Target: ATP synthase F1 subunit epsilon from an unclassified Spiroplasma, in the sequence shown here: MSIKLKIITPLEIFFDDDVEIVTVKTTEGYIGILEQHIPIVANLEIAQMFVKQHKKTYKLLISSGILYSTKKEVKILTDYIEYDDKAKDHLLQLAKDRHTKMTNF
Starting design, a nanobody numbered sequentially along the chain: QVQLVESGGGLVQPRGSLRLSCAASGFTDDIFAISWYRQAPGKEREMVSTIWMTSGRTNYSDSVKGRFTISRDNAKNTVYLHMNSLKPEDTAVYYCNARAINESPWGQGTQVTVSS

Co-folded model of the target and the binder:
Amino acid sequence: MSIKLKIITPLEIFFDDDVEIVTVKTTEGYIGILEQHIPIVANLEIAQMFVKQHKKTYKLLISSGILYSTKKEVKILTDYIEYDDKAKDHLLQLAKDRHTKMTNF
Amino acid sequence: QVQLVESGGGLVQPRGSLRLSCAASGFTDDIFAISWYRQAPGKEREMVSTIWMTSGRTNYSDSVKGRFTISRDNAKNTVYLHMNSLKPEDTAVYYCNARAINESPWGQGTQVTVSS
Repeated sequence: MSIKLKIITPLEIFFDDDVEIVTVKTTEGYIGILEQHIPIVANLEIAQMFVKQHKKTYKLLISSGILYSTKKEVKILTDYIEYDDKAKDHLLQLAKDRHTKMTNF
Repeated sequence: QVQLVESGGGLVQPRGSLRLSCAASGFTDDIFAISWYRQAPGKEREMVSTIWMTSGRTNYSDSVKGRFTISRDNAKNTVYLHMNSLKPEDTAVYYCNARAINESPWGQGTQVTVSS
């Protein structure tokens, strides 16, 4: 059982393959999306997301974005995404930059 | 660890064709995508093409779309870049890159030179 996942950034198509489950943090909490999931549109928070493919789980760090899905496809639009091992310092800096802007009020 | 070895580069005339190979070894079951990049002298490395391993979906940069084809031989753990209608601006060192769990190794590169 699989669902198509397409992750798009302004620079590239980051991911375009079939996966078993996509787990993301929305403003309503973490959700898992599988084939035949009820179609949704959701705002994504800056968080880890998880993609399961062939019994392996990939951890990704994603900035804010928009997810929309049908029964067969999940599409994610985001400004920044990276694999967890590469992204620790970069996402930490992005989170710090956004926090600084939010707290300067 | 995953190792990548490119081969197939060389000197070719304009409008010619060339096939590059990227052979993967080691923990190849961890690979979920293989991409070709290229770097011409004095320019930044740029993406050329990607293949995703589960579906076989592919994408191409606009500069090569319609001329280059990426393909995979599952039995040999090898990805090919078929380059047709070559132009002098395709002259570069071509690198393959794997995206795998916990690593993203590069090959050493293979030179492609399209004579004017």

Every structure and every statement about binding below comes from computation, not from an experiment.

The first design carried the mutation T54Q, in the second binding loop (CDR2). Predicted affinity was essentially unchanged, so the starting design remained the baseline. Thr54 had made a backbone hydrogen bond to the target's Asp17, and its side chain had hydrogen-bonded to the target's Asp17, Gln53 and His54. Gln54 kept the backbone bond and lay against the target's Gln53, but its side chain made none of those hydrogen bonds. Elsewhere, the binder's Tyr37 gained one to the target's Glu12, which may have offset part of the loss.

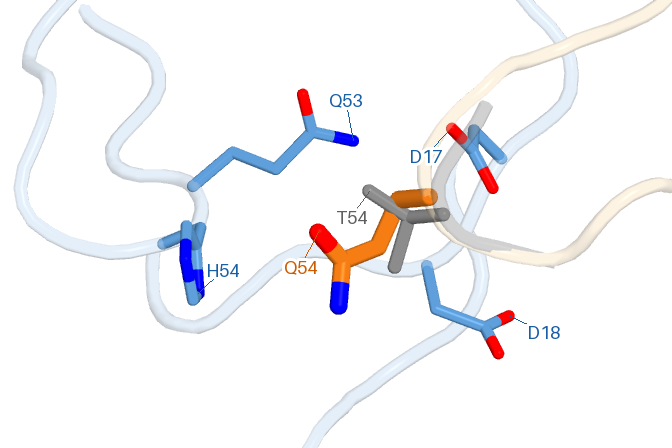
Close-up of T54Q, with the old side chain in gray, the new one in orange and the target's Asp17, Asp18, Gln53 and His54 in blue. Dashes in these pictures mark polar contacts in a single prediction; a bond that most other predictions lack is treated as absent in the text.

The next design combined D29S in CDR1 with R57A in CDR2. The pair was predicted to weaken binding, and the baseline was kept. Asp29 had contributed a backbone hydrogen bond to the target's Lys56. Arg57 had formed salt bridges with the target's Asp16 and Asp18, despite sitting close to the like-charged Lys4 of the target. The model did not place the new design reliably, so its contacts cannot be read. Alanine cannot replace arginine's positive charge beside those acids, a likely part of the problem, but the two mutations were not separated.

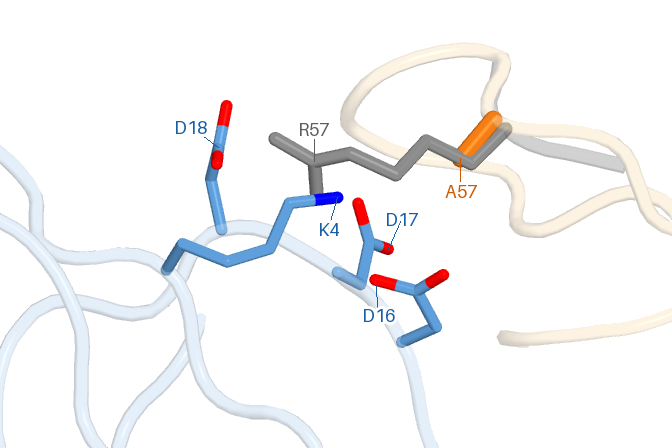
Close-up of R57A, with the target's Lys4, Asp16, Asp17 and Asp18.

W52F, also in CDR2, left predicted affinity about where it was, and the baseline did not change. Trp52 had rested on the target's Phe15, Asp16 and Asp17. Phe52 covered the same three and reached the target's Phe14 as well. Around it, the binder's Thr54 lost its side-chain hydrogen bond to Asp17, while Tyr37 gained one to Glu12, and Arg99 and Ser104 picked up contacts with the target's Phe14 and Tyr83. Keeping an aromatic ring against the target's phenylalanines probably explains why so little was lost.

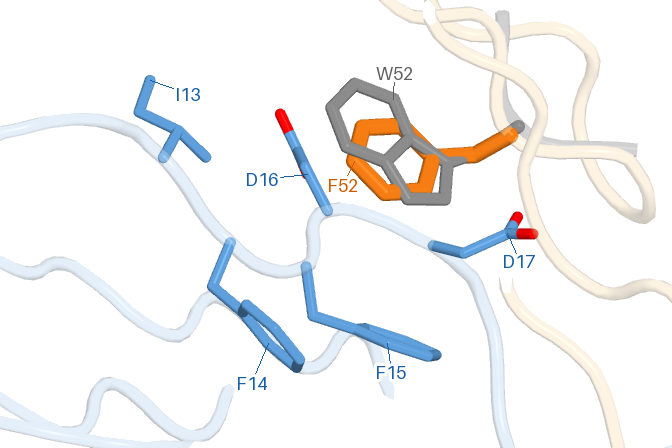
Close-up of W52F, with the target's Ile13, Phe14, Phe15, Asp16 and Asp17.

In the third binding loop (CDR3), I101P brought a predicted gain in affinity and became the new baseline. Ile101 had touched the target's Lys56 and Tyr58; Pro101 touched only Tyr58. The contacts at the mutated position therefore don't explain the improvement. In CDR2, however, Met53 gained a backbone hydrogen bond to the target's Asp17, and Asn59 gained a side-chain one to Asp16. These may have outweighed the loss of Asp29's backbone bond to Lys56.

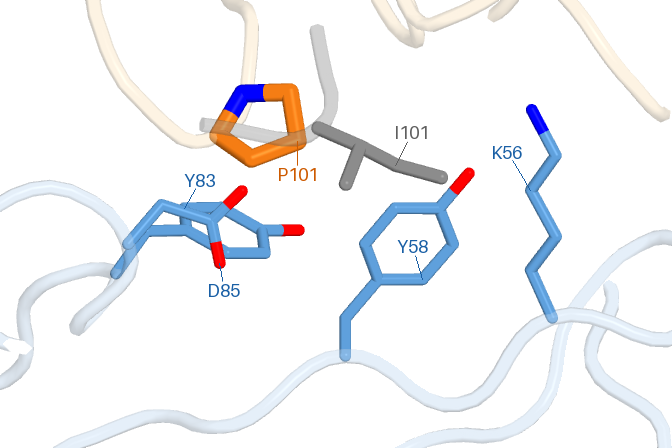
Close-up of I101P, with the target's Lys56, Tyr58, Tyr83 and Asp85.

R57K exchanged one positively charged side chain for another, and the predicted loss was large; the I101P design stayed the baseline. There, Arg57 had bridged to both Asp16 and Asp18 of the target, and its side chain had also hydrogen-bonded to the backbone of Asp16. Lys57 kept only the salt bridge and contact with Asp16. Positive charge alone was apparently not enough here: lysine, with a single charged amine, held fewer of the partners that arginine had engaged.

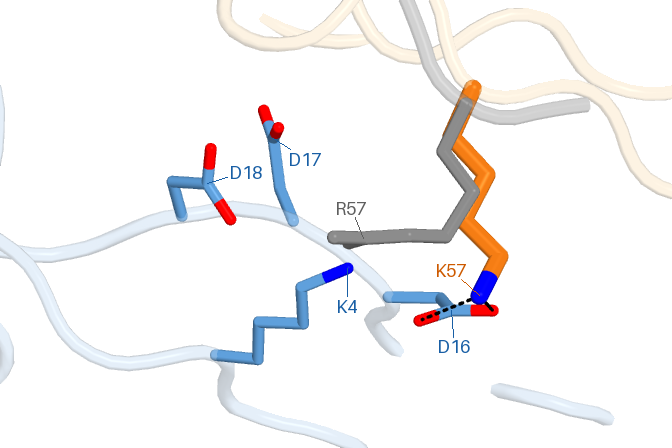
Close-up of R57K, with the target's Lys4, Asp16, Asp17 and Asp18.

Two neighboring CDR2 mutations, W52R and M53A, came together in the next design. Predicted affinity was much lower, and the baseline was retained. Trp52 had covered the target's Phe14, Phe15, Asp16 and Asp17, while Met53 had offered a backbone hydrogen bond to Asp17. No dependable placement emerged for the double mutant. Arginine could in principle attract the two aspartates, but it is a poor substitute for an aromatic ring against phenylalanine, which may have mattered. How much M53A added is unknown.

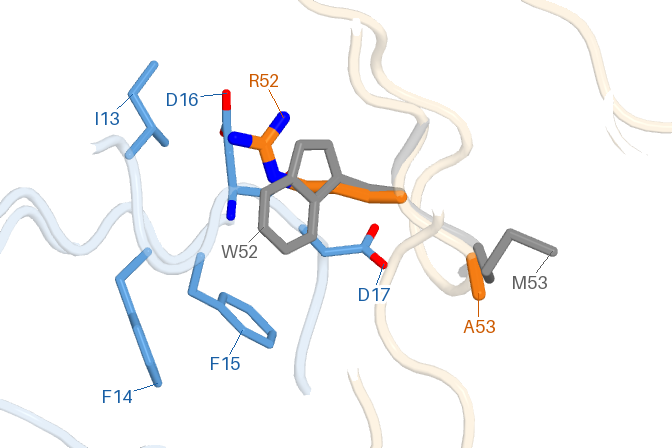
Close-up of W52R and M53A, with the variant laid onto the earlier design's pose and the target's Ile13, Phe14, Phe15, Asp16 and Asp17.

S55K placed a long, positively charged side chain in CDR2. It was predicted to weaken binding severely, and the baseline stood. Ser55 had hydrogen-bonded to the target's Asp17 through both its backbone and its side chain. Lys55 kept the backbone bond and gained a salt bridge with the target's Asp18, yet lost the side-chain bond to Asp17. Hydrogen bonds from the binder's Met53, Arg57 and Asn59 to Asp16 or Asp17 also disappeared. The added bulk probably disturbed this close network more than the new charge pair helped.

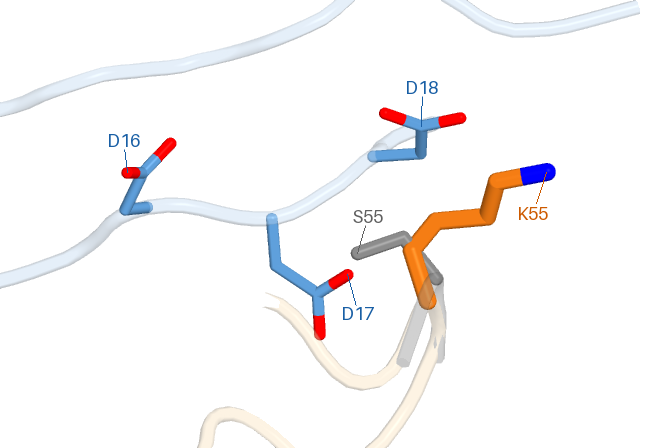
Close-up of S55K, with the target's Asp16, Asp17 and Asp18.

R57E returned to position 57 and reversed its charge. A large predicted loss followed, with no change of baseline. Glu57 formed a salt bridge with the target's Lys4, but it gave up the attractions to Asp16 and Asp18 and now sat near Asp16 with the same charge. Met53's backbone hydrogen bond to Asp17 was lost too. One favorable pairing with Lys4 evidently did not compensate for putting a negative side chain beside the target's aspartates.

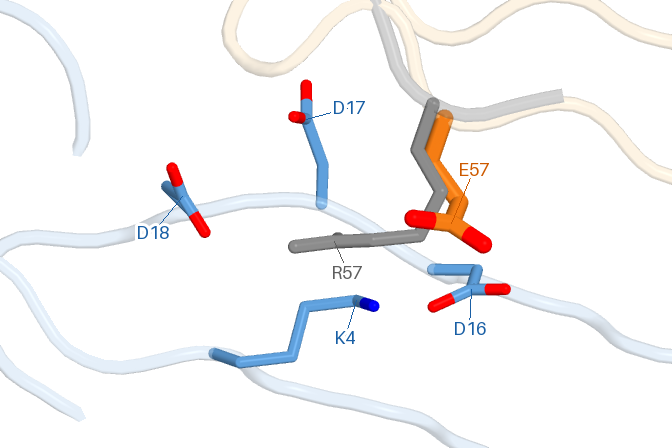
Close-up of R57E, with the target's Lys4, Asp16, Asp17 and Asp18.

S55G removed the side chain at position 55 altogether. Predicted affinity again fell by a wide margin, and the baseline was unaltered. Gly55 preserved the backbone hydrogen bond to the target's Asp17, but the side-chain bond to Asp17 and the contact with Asp18 were gone. The binder's Met53, Arg57 and Asn59 lost the same hydrogen bonds as in the lysine variant, while Trp52 gained a contact with the target's Ile13. Glycine has no hydroxyl, so the serine side chain's bond to Asp17 was probably important.

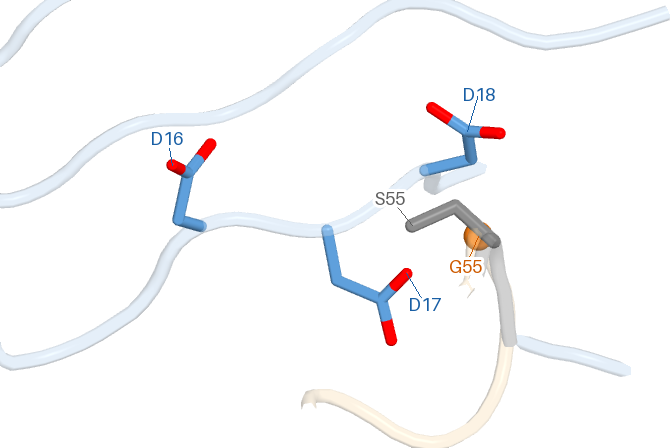
Close-up of S55G, with the target's Asp16, Asp17 and Asp18.

With N102Y, in CDR3, there was no meaningful change in predicted affinity, and the baseline was kept. Asn102 had been only marginally in contact with the target's Asp85 and Lys86, and Tyr102 found no lasting contact of its own. Since neither side chain did much at the surface, a neutral outcome is unsurprising.

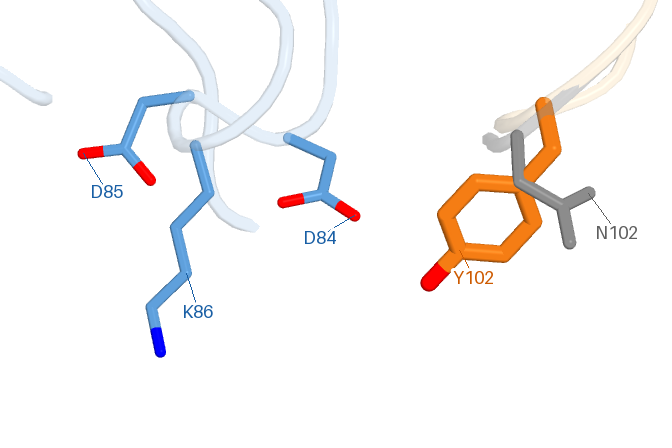
Close-up of N102Y, with the target's Asp84, Asp85 and Lys86.

F32Y in CDR1 was tested together with T54L in CDR2. The predicted result was a loss, so the baseline held. Phe32 had lain against the target's Tyr83; Tyr32 kept that contact and added Phe15. Leu54 retained the backbone hydrogen bond to Asp17 and touched the target's Asp18 and Gln53, but threonine's side-chain hydrogen bonds to Asp17, Gln53 and His54 were gone, as was Met53's backbone bond to Asp17. Leucine's nonpolar side chain cannot make such bonds, a plausible source of the loss, though the pair leaves the blame undivided.

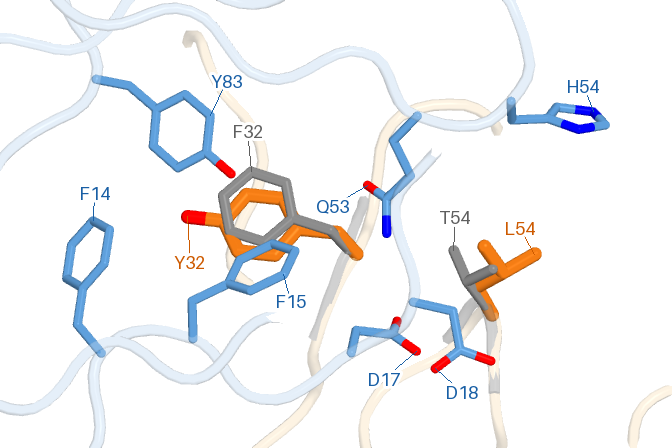
Close-up of T54L and F32Y, with the target's Phe14, Phe15, Asp17, Asp18, Gln53, His54 and Tyr83.

S55L tried a larger, nonpolar side chain at position 55. It too was predicted to weaken binding greatly, leaving the baseline in place. The model gave no trustworthy arrangement, so leucine's contacts are unknown. What can be said is that leucine cannot reproduce serine's side-chain hydrogen bond to the target's Asp17, and that it puts a greasy group where the target presents acids.

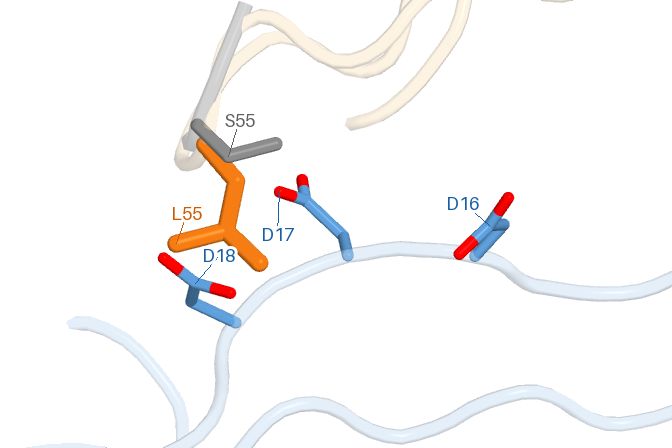
Close-up of S55L, with the variant laid onto the earlier design's pose and the target's Asp16, Asp17 and Asp18.

N102K gave a predicted gain in affinity and took over as the baseline. Where Asn102 had made only glancing contact, Lys102 lay against the target's Asp85, and the neighboring Pro101 of the binder now also touched the target's Tyr83. A positive side chain near an acidic one is a reasonable explanation, although the model showed proximity to Asp85 rather than a defined salt bridge.

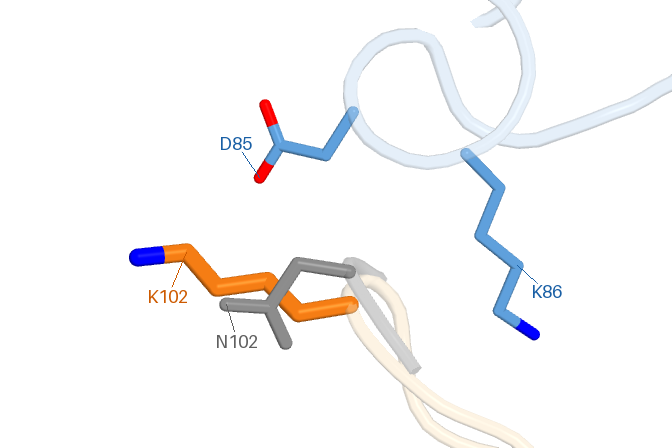
Close-up of N102K, with the target's Asp85 and Lys86.

T54Q was then tried again, this time on the N102K baseline. Here it was predicted to weaken binding, and the baseline was not replaced. Gln54 kept the backbone hydrogen bond to the target's Asp17 and a side-chain bond to His54, but lost threonine's side-chain bonds to Asp17 and Gln53. Met53's backbone bond to Asp17 vanished as well, while Ser55 kept company with Asp18. The same mutation had been neutral in the starting design; the surrounding contacts had changed since, so its cost seems to depend on context.

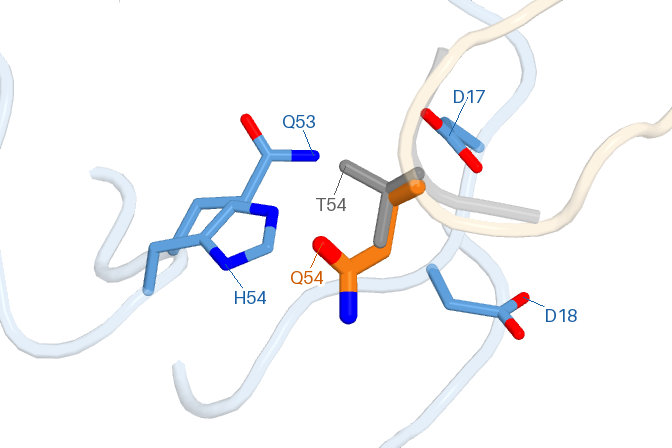
Close-up of T54Q on the later baseline, with the target's Asp17, Asp18, Gln53 and His54.

R99F replaced a charged CDR3 side chain with an aromatic one. The predicted loss was large, and the baseline remained. Arg99 had formed a salt bridge with the target's Glu12, and its side chain had hydrogen-bonded to the backbone of the target's Ile13 and Phe14. No reliable pose was obtained for the variant. Phenylalanine has neither the charge nor the hydrogen-bonding groups to replace those interactions, which probably accounts for much of the drop.

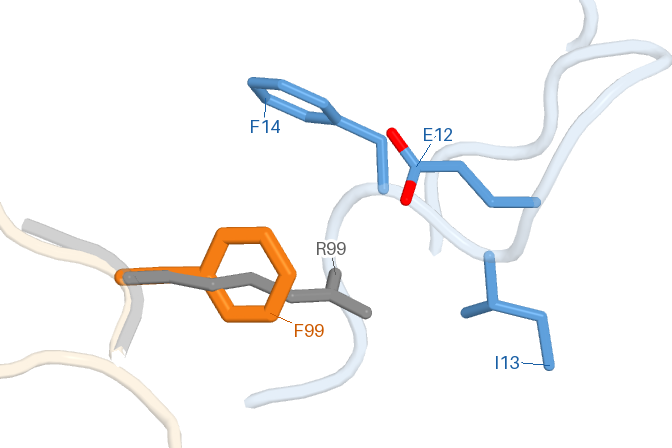
Close-up of R99F, with the variant laid onto the earlier design's pose and the target's Glu12, Ile13 and Phe14.

The next design paired W52F with K102Y. Predicted affinity was lower, and the baseline stayed put. Phe52 touched the same four target residues as Trp52: Phe14, Phe15, Asp16 and Asp17. Tyr102 lost lysine's contact with Asp85. Three side-chain hydrogen bonds also went missing: from the binder's Arg57 and Asn59 to Asp16, and from Arg99 to the backbone of Ile13. Losing the positive charge near Asp85 may have contributed, but the two mutations cannot be told apart.

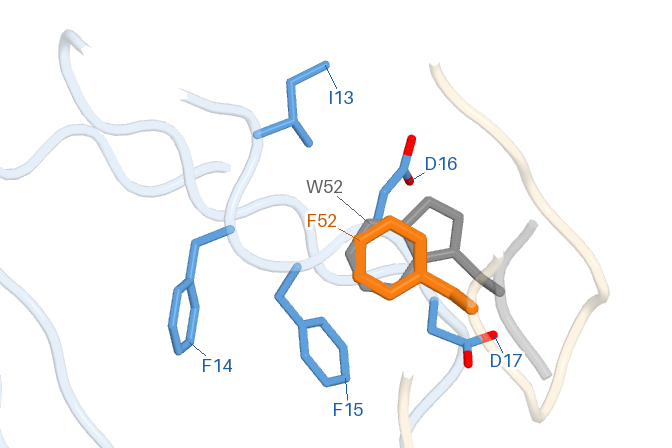
Close-up of W52F on the later baseline, with the target's Ile13, Phe14, Phe15, Asp16 and Asp17.

F32W in CDR1 and A100S in CDR3 were introduced together. They were predicted to strengthen binding, and the design became the baseline. Phe32 had contacted the target's Phe15 and Tyr83; Trp32 kept both and added Tyr58 and Leu60. Ser100 made the same backbone hydrogen bond to the target's Lys86 that Ala100 had made, and the binder's Arg99 gained contact with Tyr83. Tryptophan's larger aromatic surface offers a likely reason, but serine's share was never isolated.

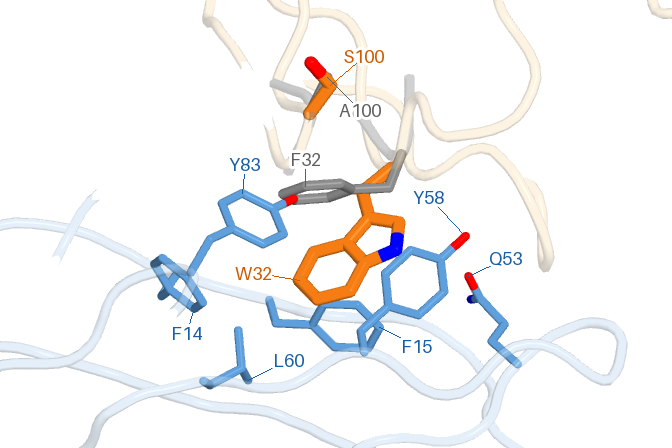
Close-up of F32W and A100S, with the target's Phe14, Phe15, Gln53, Tyr58, Leu60 and Tyr83.

T54Y and R99F were combined in the following design. Binding was predicted to be far weaker, so the baseline was unchanged. The binder settled in a different position on the target: Tyr54 lay against the target's Lys88 and Phe99 against Ser63 and Tyr80. Gone were Thr54's hydrogen bonds to Asp17, Gln53 and His54, along with Arg99's salt bridge to Glu12 and its bonds to the backbone of Ile13 and Phe14. R99F alone had already been predicted to be very costly, so loss of arginine's charge is probably a major factor; the effect of T54Y remains unclear.

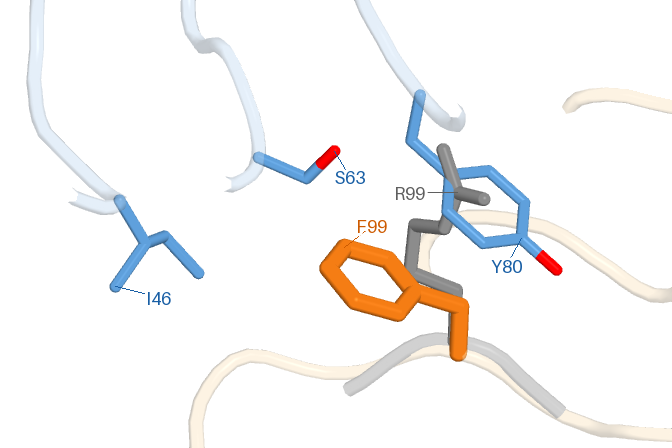
Close-up of R99F, with the old binder laid onto the new pose and the target's Ile46, Ser63 and Tyr80.

R99W put the largest aromatic side chain at position 99. It too caused a large predicted loss, and the baseline was left as it was. Arg99 had combined its polar interactions with Glu12, Ile13 and Phe14 with contact against Phe14 and Tyr83. Tryptophan could have suited the aromatic neighbors, but it cannot form the salt bridge to Glu12, a likely reason for the drop. The model offered no dependable pose to examine.

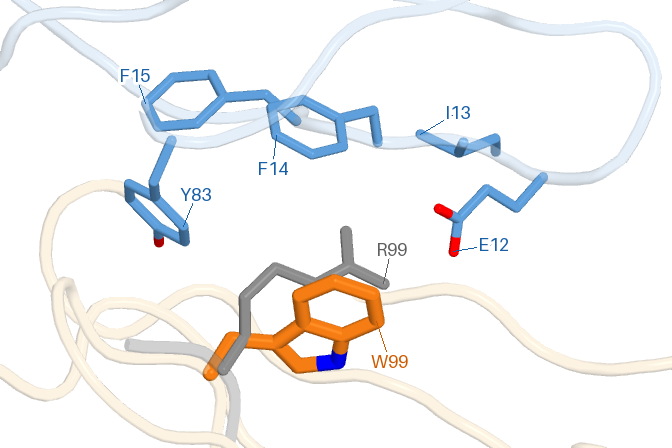
Close-up of R99W, with the variant laid onto the earlier design's pose and the target's Glu12, Ile13, Phe14, Phe15 and Tyr83.

The best design overall was the one that introduced F32W and A100S on top of I101P and N102K. Its predicted affinity was far higher than that of the starting design, and its modelled interface was confident.

Final design: QVQLVESGGGLVQPRGSLRLSCAASGFTDDIWAISWYRQAPGKEREMVSTIWMTSGRTNYSDSVKGRFTISRDNAKNTVYLHMNSLKPEDTAVYYCNARSPKESPWGQGTQVTVSS

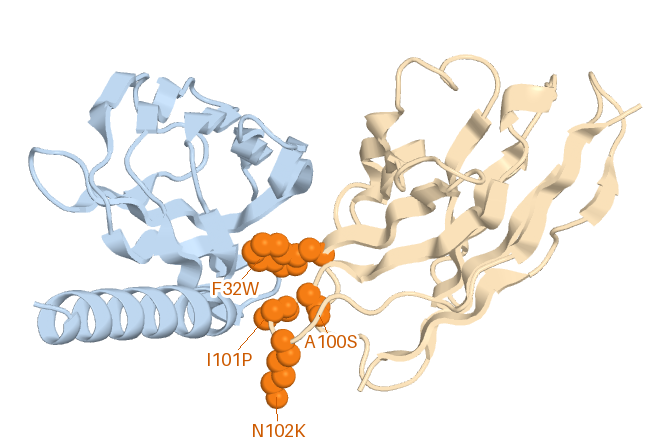
The whole final complex, with the target in pale blue, the binder in pale orange and the side chains that differ from the starting design as orange spheres.

What the predictions favor for this target is a binder that meets its acidic strand with precise polar contacts and its aromatic patch with rings. Position 57 wants arginine, which engages the target's Asp16 and Asp18; lysine and glutamate were both much worse, and alanine failed alongside D29S. Position 55 wants serine, small and able to hydrogen-bond to Asp17: glycine, lysine and leucine all carried large predicted losses. Position 99 also wants arginine, for Glu12 and the neighboring backbone, and aromatic replacements are best avoided.

Position 52 favors an aromatic side chain against Phe14 and Phe15. Phenylalanine matched tryptophan when tested alone on the starting design, while arginine was tested only alongside M53A. At position 32, tryptophan is the best candidate for covering Phe15, Tyr58, Leu60 and Tyr83, though its gain arrived together with A100S. Threonine is the safest choice at position 54; glutamine was neutral in one setting and harmful in another, and leucine and tyrosine appeared only in losing pairs.

At the edge of the site, proline at 101 and lysine at 102 were each predicted to help. Lysine's benefit fits the nearby Asp85, but proline's is not explained by its own contacts. Asp30, which pairs with the target's Lys56, and Ser104, which hydrogen-bonds to Lys86, were never varied, so their importance is inferred only from the modelled interface. Above all, the predictions advise against trading the arginines at 57 and 99 or the serine at 55 for bulk, or for a new charge pair nearby.